Antibody side chains at the surface of a bacterial phosphatase

A histidine on a surface loop marked the site on this target, a protein-tyrosine-phosphatase from Bacteroidota. The binder, an antibody Fv, met that histidine with both its heavy and light chains. All structures and binding outcomes described here were computed, not measured.

Target sequence: MKESKIRLLFVCTINRMRSATAHTIFEEDNRFDVKSAGTSAHANNVLNDEMLKWADTIVVMEKSHRNFIQKNYREIYNSKKIICLYIKDEYDYMQPELIAILKERMDDILMKGLLS

Starting binder: VH: QVQLQQSDAELVKPGASVKISCKASGYTSTTNQLHWVKQKPEQGLEWIGYINLNSGYSKYNEKFKGKATLTADKSSSTAYMQLNSLTSEDSAVYFCKMIDGDYWGQGTTLTVSS VL: DIVMTQSQKFMSTSLGNRVSVTCKASQNVGKYVAWFQQKPGQSPKTLIYSASKRQSGVPDRFTGSGSGTDFTLTINNVQSEDLAEYFCQQYAWNTVTFGGGTKLEIK

This is the structural model for those sequences.
């Protein structure tokens, strides 16, 4: 049996804390293929055209990340599902409180049928 | 501990091209973003772009598209910046910087003189 | 592009004094600002990142503050080795921009 995985791209600013944590915890879920990136040129993985085109759903941490995609990748913004989790840059990588809020907000999105 | 060693100073004529190297040593093989920065005498710093040493993906400051070409040799952990169609405005000190940690090359002075 | 403005190009002070170097961003950059020190003839060195976090090995007399558009590097108890130029930098987005620099002179 062949399963079609949802391609999730997690985006924050630096790709070291929020989107990196989301990457780690959700890549273990068989429903998803996961990538992560940051909007900053200093990010571990710097967000680019190829990553955005690859994604079925783009999951950003702040409204400013969505606005960045709108400004710099207009065609992607108009054609792709972008969901904001509203998680501030106040957490360390794999911090338990960050894991909990990521799981909670992604579960809510899944229950609402908002993933592609 | 990472060290970045840049190639020696260059004196070149207008219209020529030059290739500046930056070799990373004492590092992990997963080392990622290497940035290039221009500093003209008595002026500030200007970001040129970056290259990922593992994937070869690069991004440029729009001002330097067509002027600079960034490449990398993963096997030697060396990044290169080629500057084309040189003019006196390209005379500067050029730095490489590894984004993880605070690692800067020593700088390469480029002098473009007729 | 996001312009980082350091309005003072030169500052002069005496040993033991407190000095503040300011930097203003043309757009909101959150906390994604770094401060660099460059001594004559040397490569830049990071002092502060994330607006207020000190880089390892940097003396605690260097402090950073601010968020959004207004940022300050404060040097307490200025020492002779602090003779340098100081640059701010934003790295919030897909381009990197530096302030024009502030040269600190010690009388």

Numbering ran sequentially along each chain, without an antibody scheme. The histidine, target His42, lay against heavy Ile99 and light Tyr91. Light residues 91 to 94, in CDR-L3, hydrogen-bonded through their backbone to target Thr39, Ser40 and Ala41, while light Lys31 formed a salt bridge with target Asp89. Each candidate was built on and compared with the best design so far, the incumbent.

The first candidate combined light Tyr32→Trp and light Tyr91→Trp. Light Tyr32, in CDR-L1, had rested against target Thr13 and Ile14 and hydrogen-bonded to target Asp89; light Tyr91 had contacted target Ser40 and His42. Carrying both replacements, the binder was predicted to be greatly impaired in binding relative to the incumbent. No reliable bound arrangement emerged, perhaps because the larger rings crowded the site.

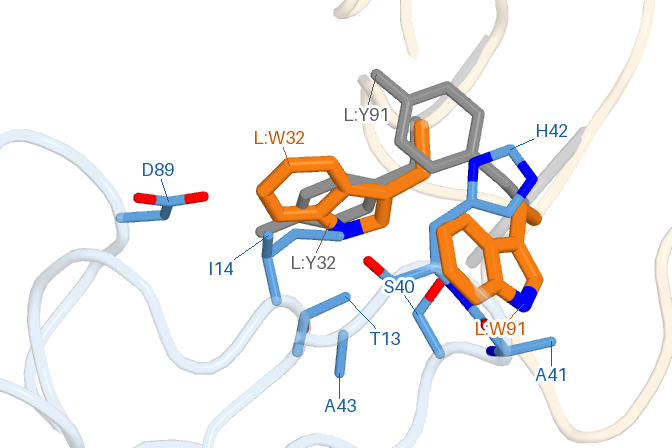
Light Tyr32→Trp and Tyr91→Trp overlaid on the earlier pose, with old side chains gray, new ones orange, and target residues including Ile14, His42 and Asp89 blue. The close-ups each come from a single predicted structure, whose polar contacts are dashed; the text counts only contacts that most of the models share.

Light Val96→Asn altered a CDR-L3 residue that had only grazed target Ala41 and His42. With this replacement, computed binding came out far weaker than for the incumbent. The antibody could not be placed with confidence. A polar amide may have been costly in a sheltered spot, or may have disturbed the loop's shape.

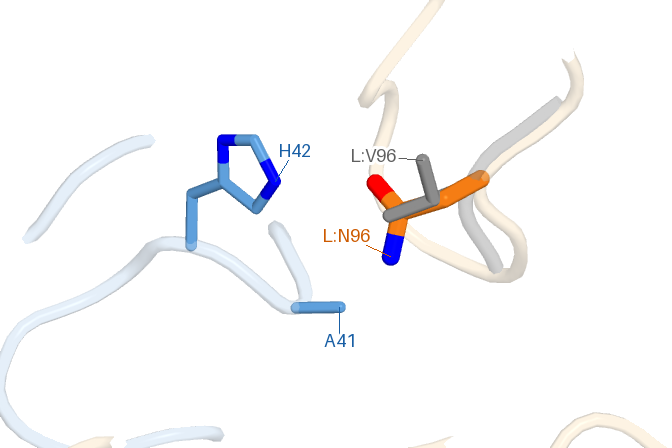
Light Val96→Asn overlaid on the earlier pose, beside target Ala41 and His42.

Light Tyr32→Ile and light Tyr91→His exchanged the rings that had lain against target Ile14 and His42, respectively. Next to the incumbent, this variant was predicted to bind far worse. Its position on the target was uncertain. Isoleucine could not supply the hydroxyl bond to target Asp89, though either replacement might have caused the loss.

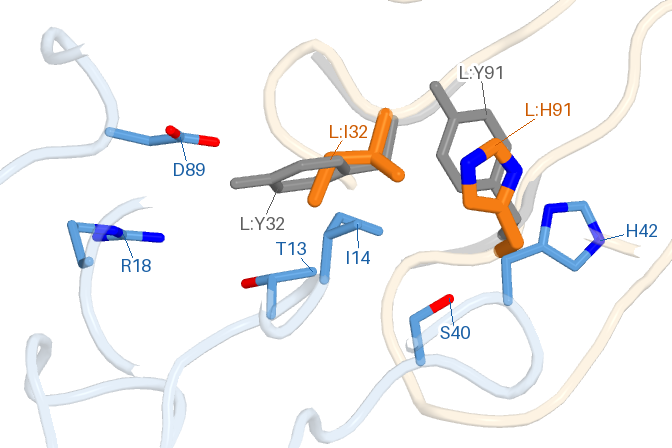
Light Tyr32→Ile and Tyr91→His overlaid on the earlier pose, near target Ile14, His42 and Asp89.

Light Tyr91→His was then paired with light Trp93→Met. The tyrosine had touched target His42, and the tryptophan had spread across target Thr39, Ser64 and Phe68 while bonding backbone to backbone with target Ala41. This form of the binder was modelled to grip less tightly than the incumbent. The antibody shifted, neither new residue held a steady contact, and light Ala92 and Asn94 lost their backbone bonds to target Thr39. One or both original rings probably helped keep the loop aligned.

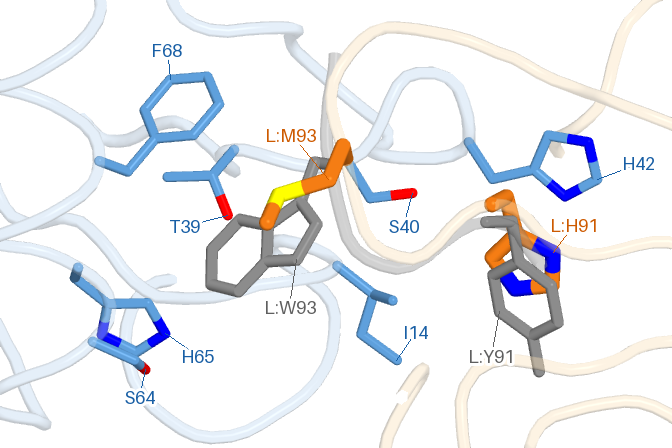
Light Trp93→Met and Tyr91→His with target Thr39, His42, Ser64 and Phe68.

Heavy Asp100→Phe, at a CDR-H3 position then lacking any persistent target contact, accompanied light Tyr91→Lys, which replaced the ring beside target His42. Carrying these, the binder was severely impaired in predicted binding against the incumbent. No dependable complex was obtained. A flexible, charged lysine was plausibly a poor substitute for a flat ring, although the phenylalanine may also have contributed.

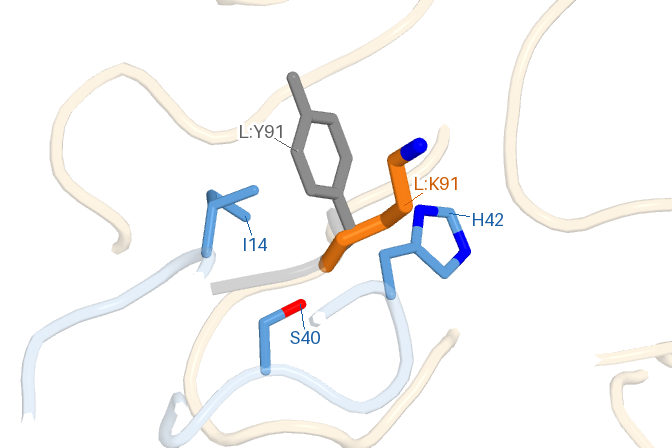
Light Tyr91→Lys overlaid on the earlier pose, near target Ile14, Ser40 and His42.

The next candidate joined heavy Tyr57→Ser, in CDR-H2, with light Ala92→Val. The tyrosine had leaned on target Asn48, and the alanine's backbone had bonded to target Thr39. With this pair, predicted binding came out stronger than for the incumbent, and both were carried forward. The serine scarcely reached target Asn48 and the valine kept the same backbone bond, so the contacts did not explain the gain. Valine's branching may have favored an extended loop backbone.

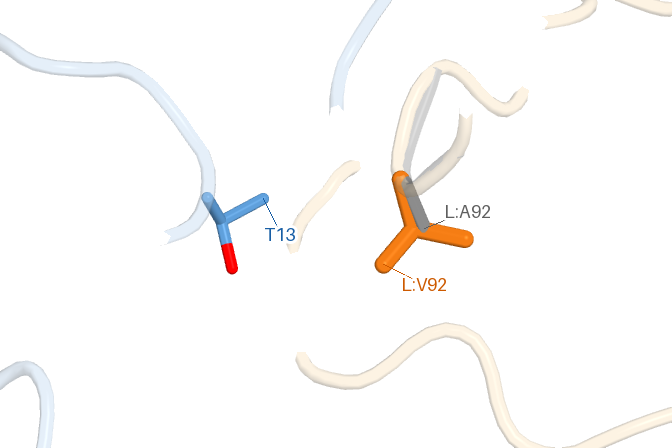
Light Ala92→Val beside target Thr13.

Heavy Tyr50→Phe and heavy Ile99→Thr changed a CDR-H2 ring lying on target Ala41 and Val46 and a CDR-H3 residue touching target His42. Next to the incumbent, this variant was expected to bind better, and it took over as incumbent. Both residues kept their partners. Shedding a hydroxyl may have suited the nonpolar patch, or a smaller, polar threonine may have suited the histidine; the effects were not separated.

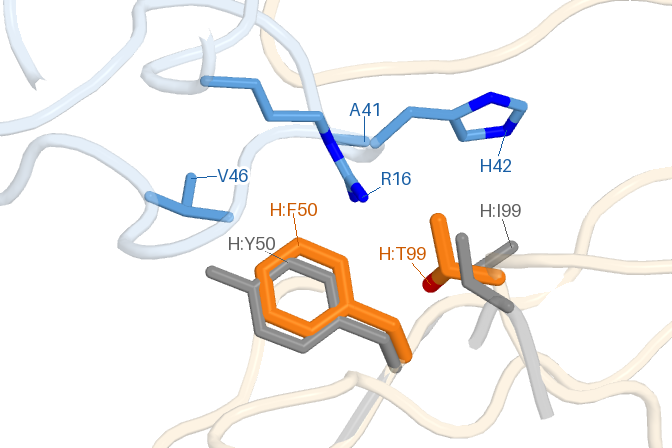
Heavy Tyr50→Phe and Ile99→Thr with target Arg16, Ala41, His42 and Val46.

Light Val92→Gln changed a residue whose backbone had bonded to target Thr39. The glutamine form was predicted to grip about as tightly as the incumbent, which was retained. The bond persisted, presumably because it needed no particular side chain.

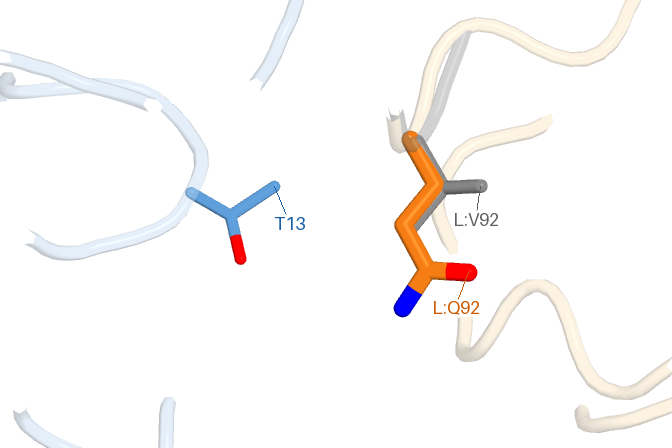
Light Val92→Gln beside target Thr13.

Heavy Phe50→Arg came with light Asn94→Met. The phenylalanine had covered target Ala41 and Val46; the asparagine had touched target Phe68 and shared a backbone hydrogen bond with target Thr39. Carrying both, the binder was greatly impaired in computed binding relative to the incumbent. It found no convincing placement. A charge on a nonpolar patch, or a longer side chain at light 94, could have been responsible.

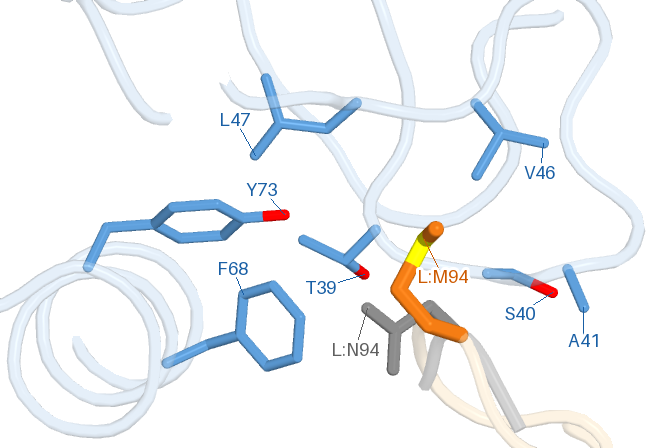
Light Asn94→Met overlaid on the earlier pose, near target Thr39, Val46, Phe68 and Tyr73.

Heavy Ser57→Glu and light Val92→Thr altered residues that had, respectively, brushed target Asn48 and bonded to target Thr39. With these replacements, modelled binding came out about equal to the incumbent's, and neither was kept. The threonine preserved the backbone bond, the glutamate hydrogen-bonded to target Asn48, and light Tyr32 gained a bond to target Arg18, while heavy Gln33 lost contact with target Val46. The new bonds perhaps only repaid the lost packing and the cost of displacing water.

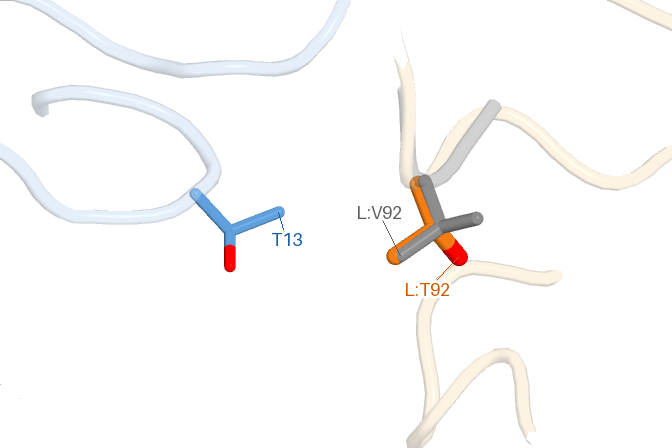
Light Val92→Thr beside target Thr13.

Heavy Asp100→Tyr was tried with light Asn94→His. In this incumbent the aspartate formed a salt bridge with target Arg16, and the asparagine still met target Thr39 and Phe68. Next to the incumbent, the variant was predicted to bind much worse. Its bound geometry remained unresolved. Loss of the charge pair and crowding by either new ring were plausible causes.

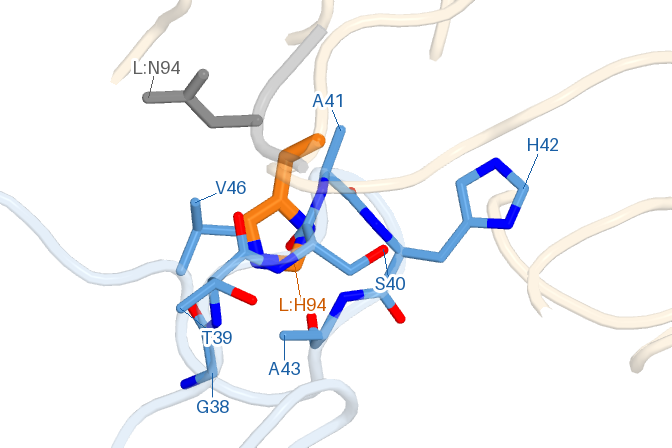
Light Asn94→His overlaid on the earlier pose, near target Thr39, Ser40, Ala41 and Val46.

Heavy Ser57→Tyr returned the starting residue to a position where serine had hardly reached target Asn48. This form was computed to grip more tightly and became the incumbent. The ring lay against target Val46 and Asn48, probably covering surface that serine could not. This suggested that the earlier gain from the serine and light Val92 together had come from the valine, although the surrounding residues had since changed.

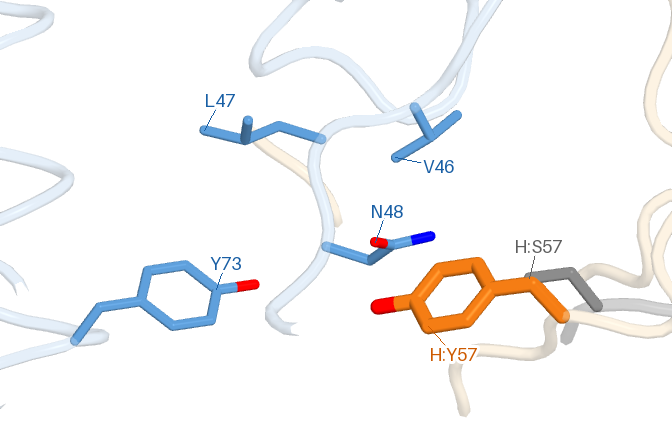
Heavy Ser57→Tyr with target Val46, Leu47, Asn48 and Tyr73.

Heavy Thr99→Ile was combined with light Tyr32→Arg. The threonine had touched target His42, and the tyrosine target Thr13, Ile14 and Asp89. Carrying this pair, the binder was sharply impaired in predicted binding compared with the incumbent. It sat differently, with the isoleucine against target Ile14 and Arg16 and the arginine against target Asn44. Because isoleucine had been compatible with the original orientation, the arginine was the likelier cause.

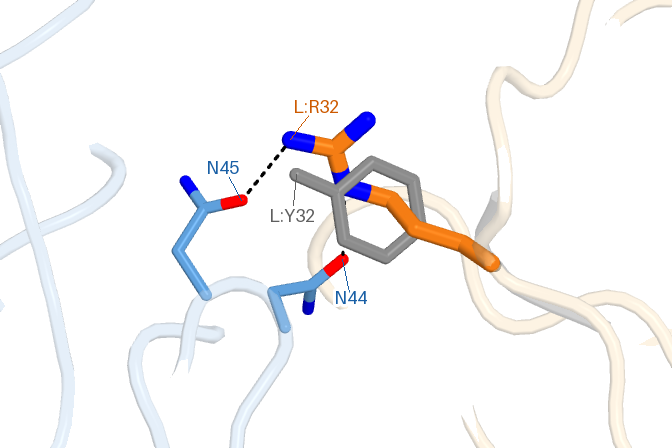
Light Tyr32→Arg near target Asn44 and Asn45, with the old binder overlaid on the new pose.

Light Gln89→His and light Asn94→Tyr both fell in CDR-L3, where the glutamine had skimmed target His42 and the asparagine had met target Thr39 and Phe68. With both, predicted binding came out far weaker than for the incumbent. Yet the histidine still skimmed its neighbor, and the tyrosine kept the old contacts, added packing against target Val46 and Tyr73, and hydrogen-bonded to target Tyr73 and the backbone of target Leu47. These contacts did not account for the loss, though accommodating the ring may have imposed strain.

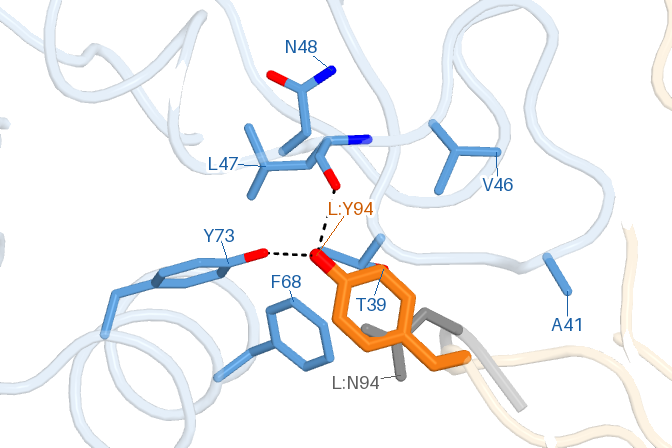
Light Asn94→Tyr with target Thr39, Val46, Leu47, Phe68 and Tyr73.

Light Asn94→Leu changed only the residue beside target Thr39 and Phe68. Next to the incumbent, this variant was modelled to bind far worse. No trustworthy placement was found. Since leucine resembles asparagine in size, bulk alone seemed an insufficient explanation; asparagine's polar amide or backbone preferences may have maintained the loop's shape.

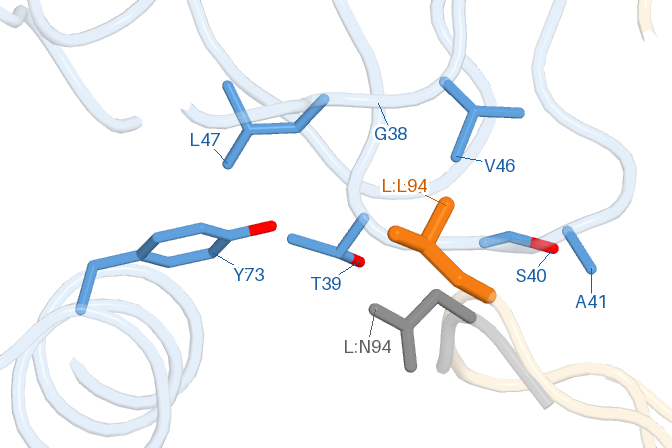
Light Asn94→Leu overlaid on the earlier pose, near target Thr39, Val46, Leu47 and Tyr73.

Heavy Asp100→Glu lengthened the partner of target Arg16, while light Tyr91→Leu replaced the ring against target His42. This form was predicted to grip much less tightly than the incumbent. The complex was poorly defined. Keeping the charge and a hydrophobic side chain was not enough, perhaps because reach or ring shape mattered too.

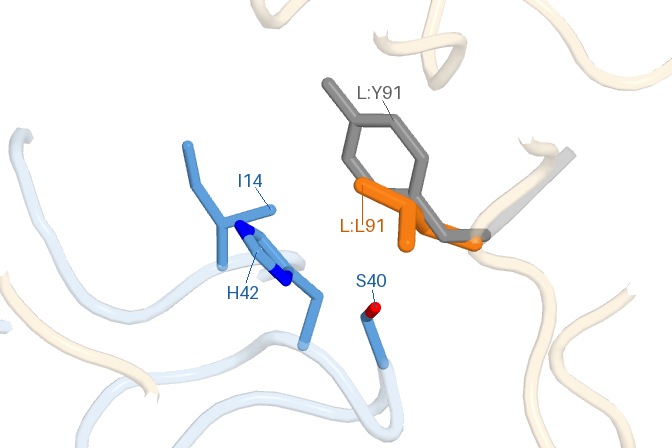
Light Tyr91→Leu with target Ile14, Ser40 and His42.

Heavy Thr31→Ile and heavy Phe50→Ile altered a CDR-H1 contact with target Asn44 and the ring over target Ala41 and Val46. Carrying these, the binder was impaired in expected binding relative to the incumbent. Heavy Ile31 kept its contact, but heavy Ile50 only grazed its patch. Heavy Gln33 lost its packing against target Val46, while light Gln89 gained a hydrogen bond to target His42. Thinner coverage of the nonpolar patch probably outweighed that bond.

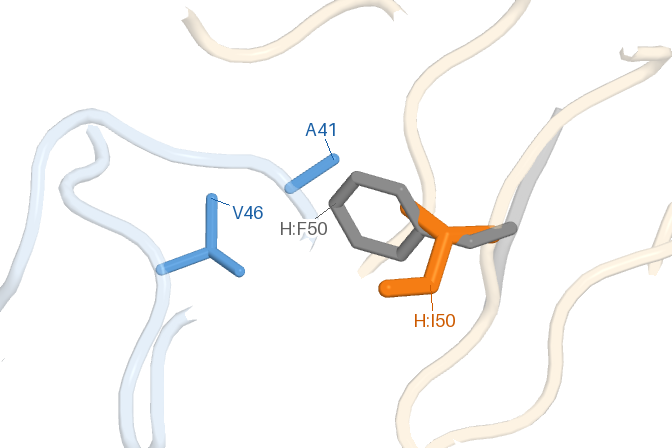
Heavy Phe50→Ile with target Ala41 and Val46.

The best design overall carried heavy Tyr50→Phe, heavy Ile99→Thr and light Ala92→Val. It was predicted to bind far better than the starting antibody, with a confidently modelled interface.

Final binder: VH: QVQLQQSDAELVKPGASVKISCKASGYTSTTNQLHWVKQKPEQGLEWIGFINLNSGYSKYNEKFKGKATLTADKSSSTAYMQLNSLTSEDSAVYFCKMTDGDYWGQGTTLTVSS VL: DIVMTQSQKFMSTSLGNRVSVTCKASQNVGKYVAWFQQKPGQSPKTLIYSASKRQSGVPDRFTGSGSGTDFTLTINNVQSEDLAEYFCQQYVWNTVTFGGGTKLEIK

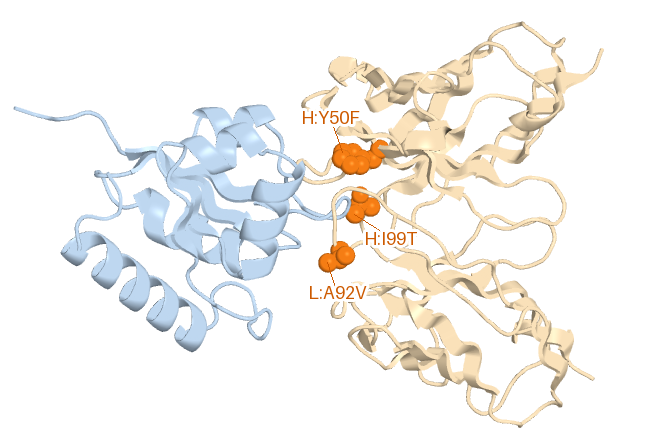
The whole final complex, with the target pale blue, the binder pale orange, and side chains differing from the start shown as orange spheres.

The predictions favored a CDR-L3 backbone bonded along target residues 39 to 41, with tyrosine at light 91, tryptophan at light 93, asparagine at light 94 and valine at light 96. Of those four, only the last two were tested alone. Light 92 was more permissive, accepting valine, threonine or glutamine. Around this core, the favored designs kept light Lys31 and Tyr32 at target Asp89, heavy Thr99 at target His42, and a short acidic side chain, heavy Asp100, at target Arg16.

Over target Ala41, Val46 and Asn48, the predictions favored aromatic cover from heavy Phe50 and Tyr57. They argued against making heavy 50 charged or smaller, putting a polar amide at light 96, or replacing light Asn94 or the light chain's contacting rings. Extra hydrogen bonds alone did not ensure stronger predicted binding.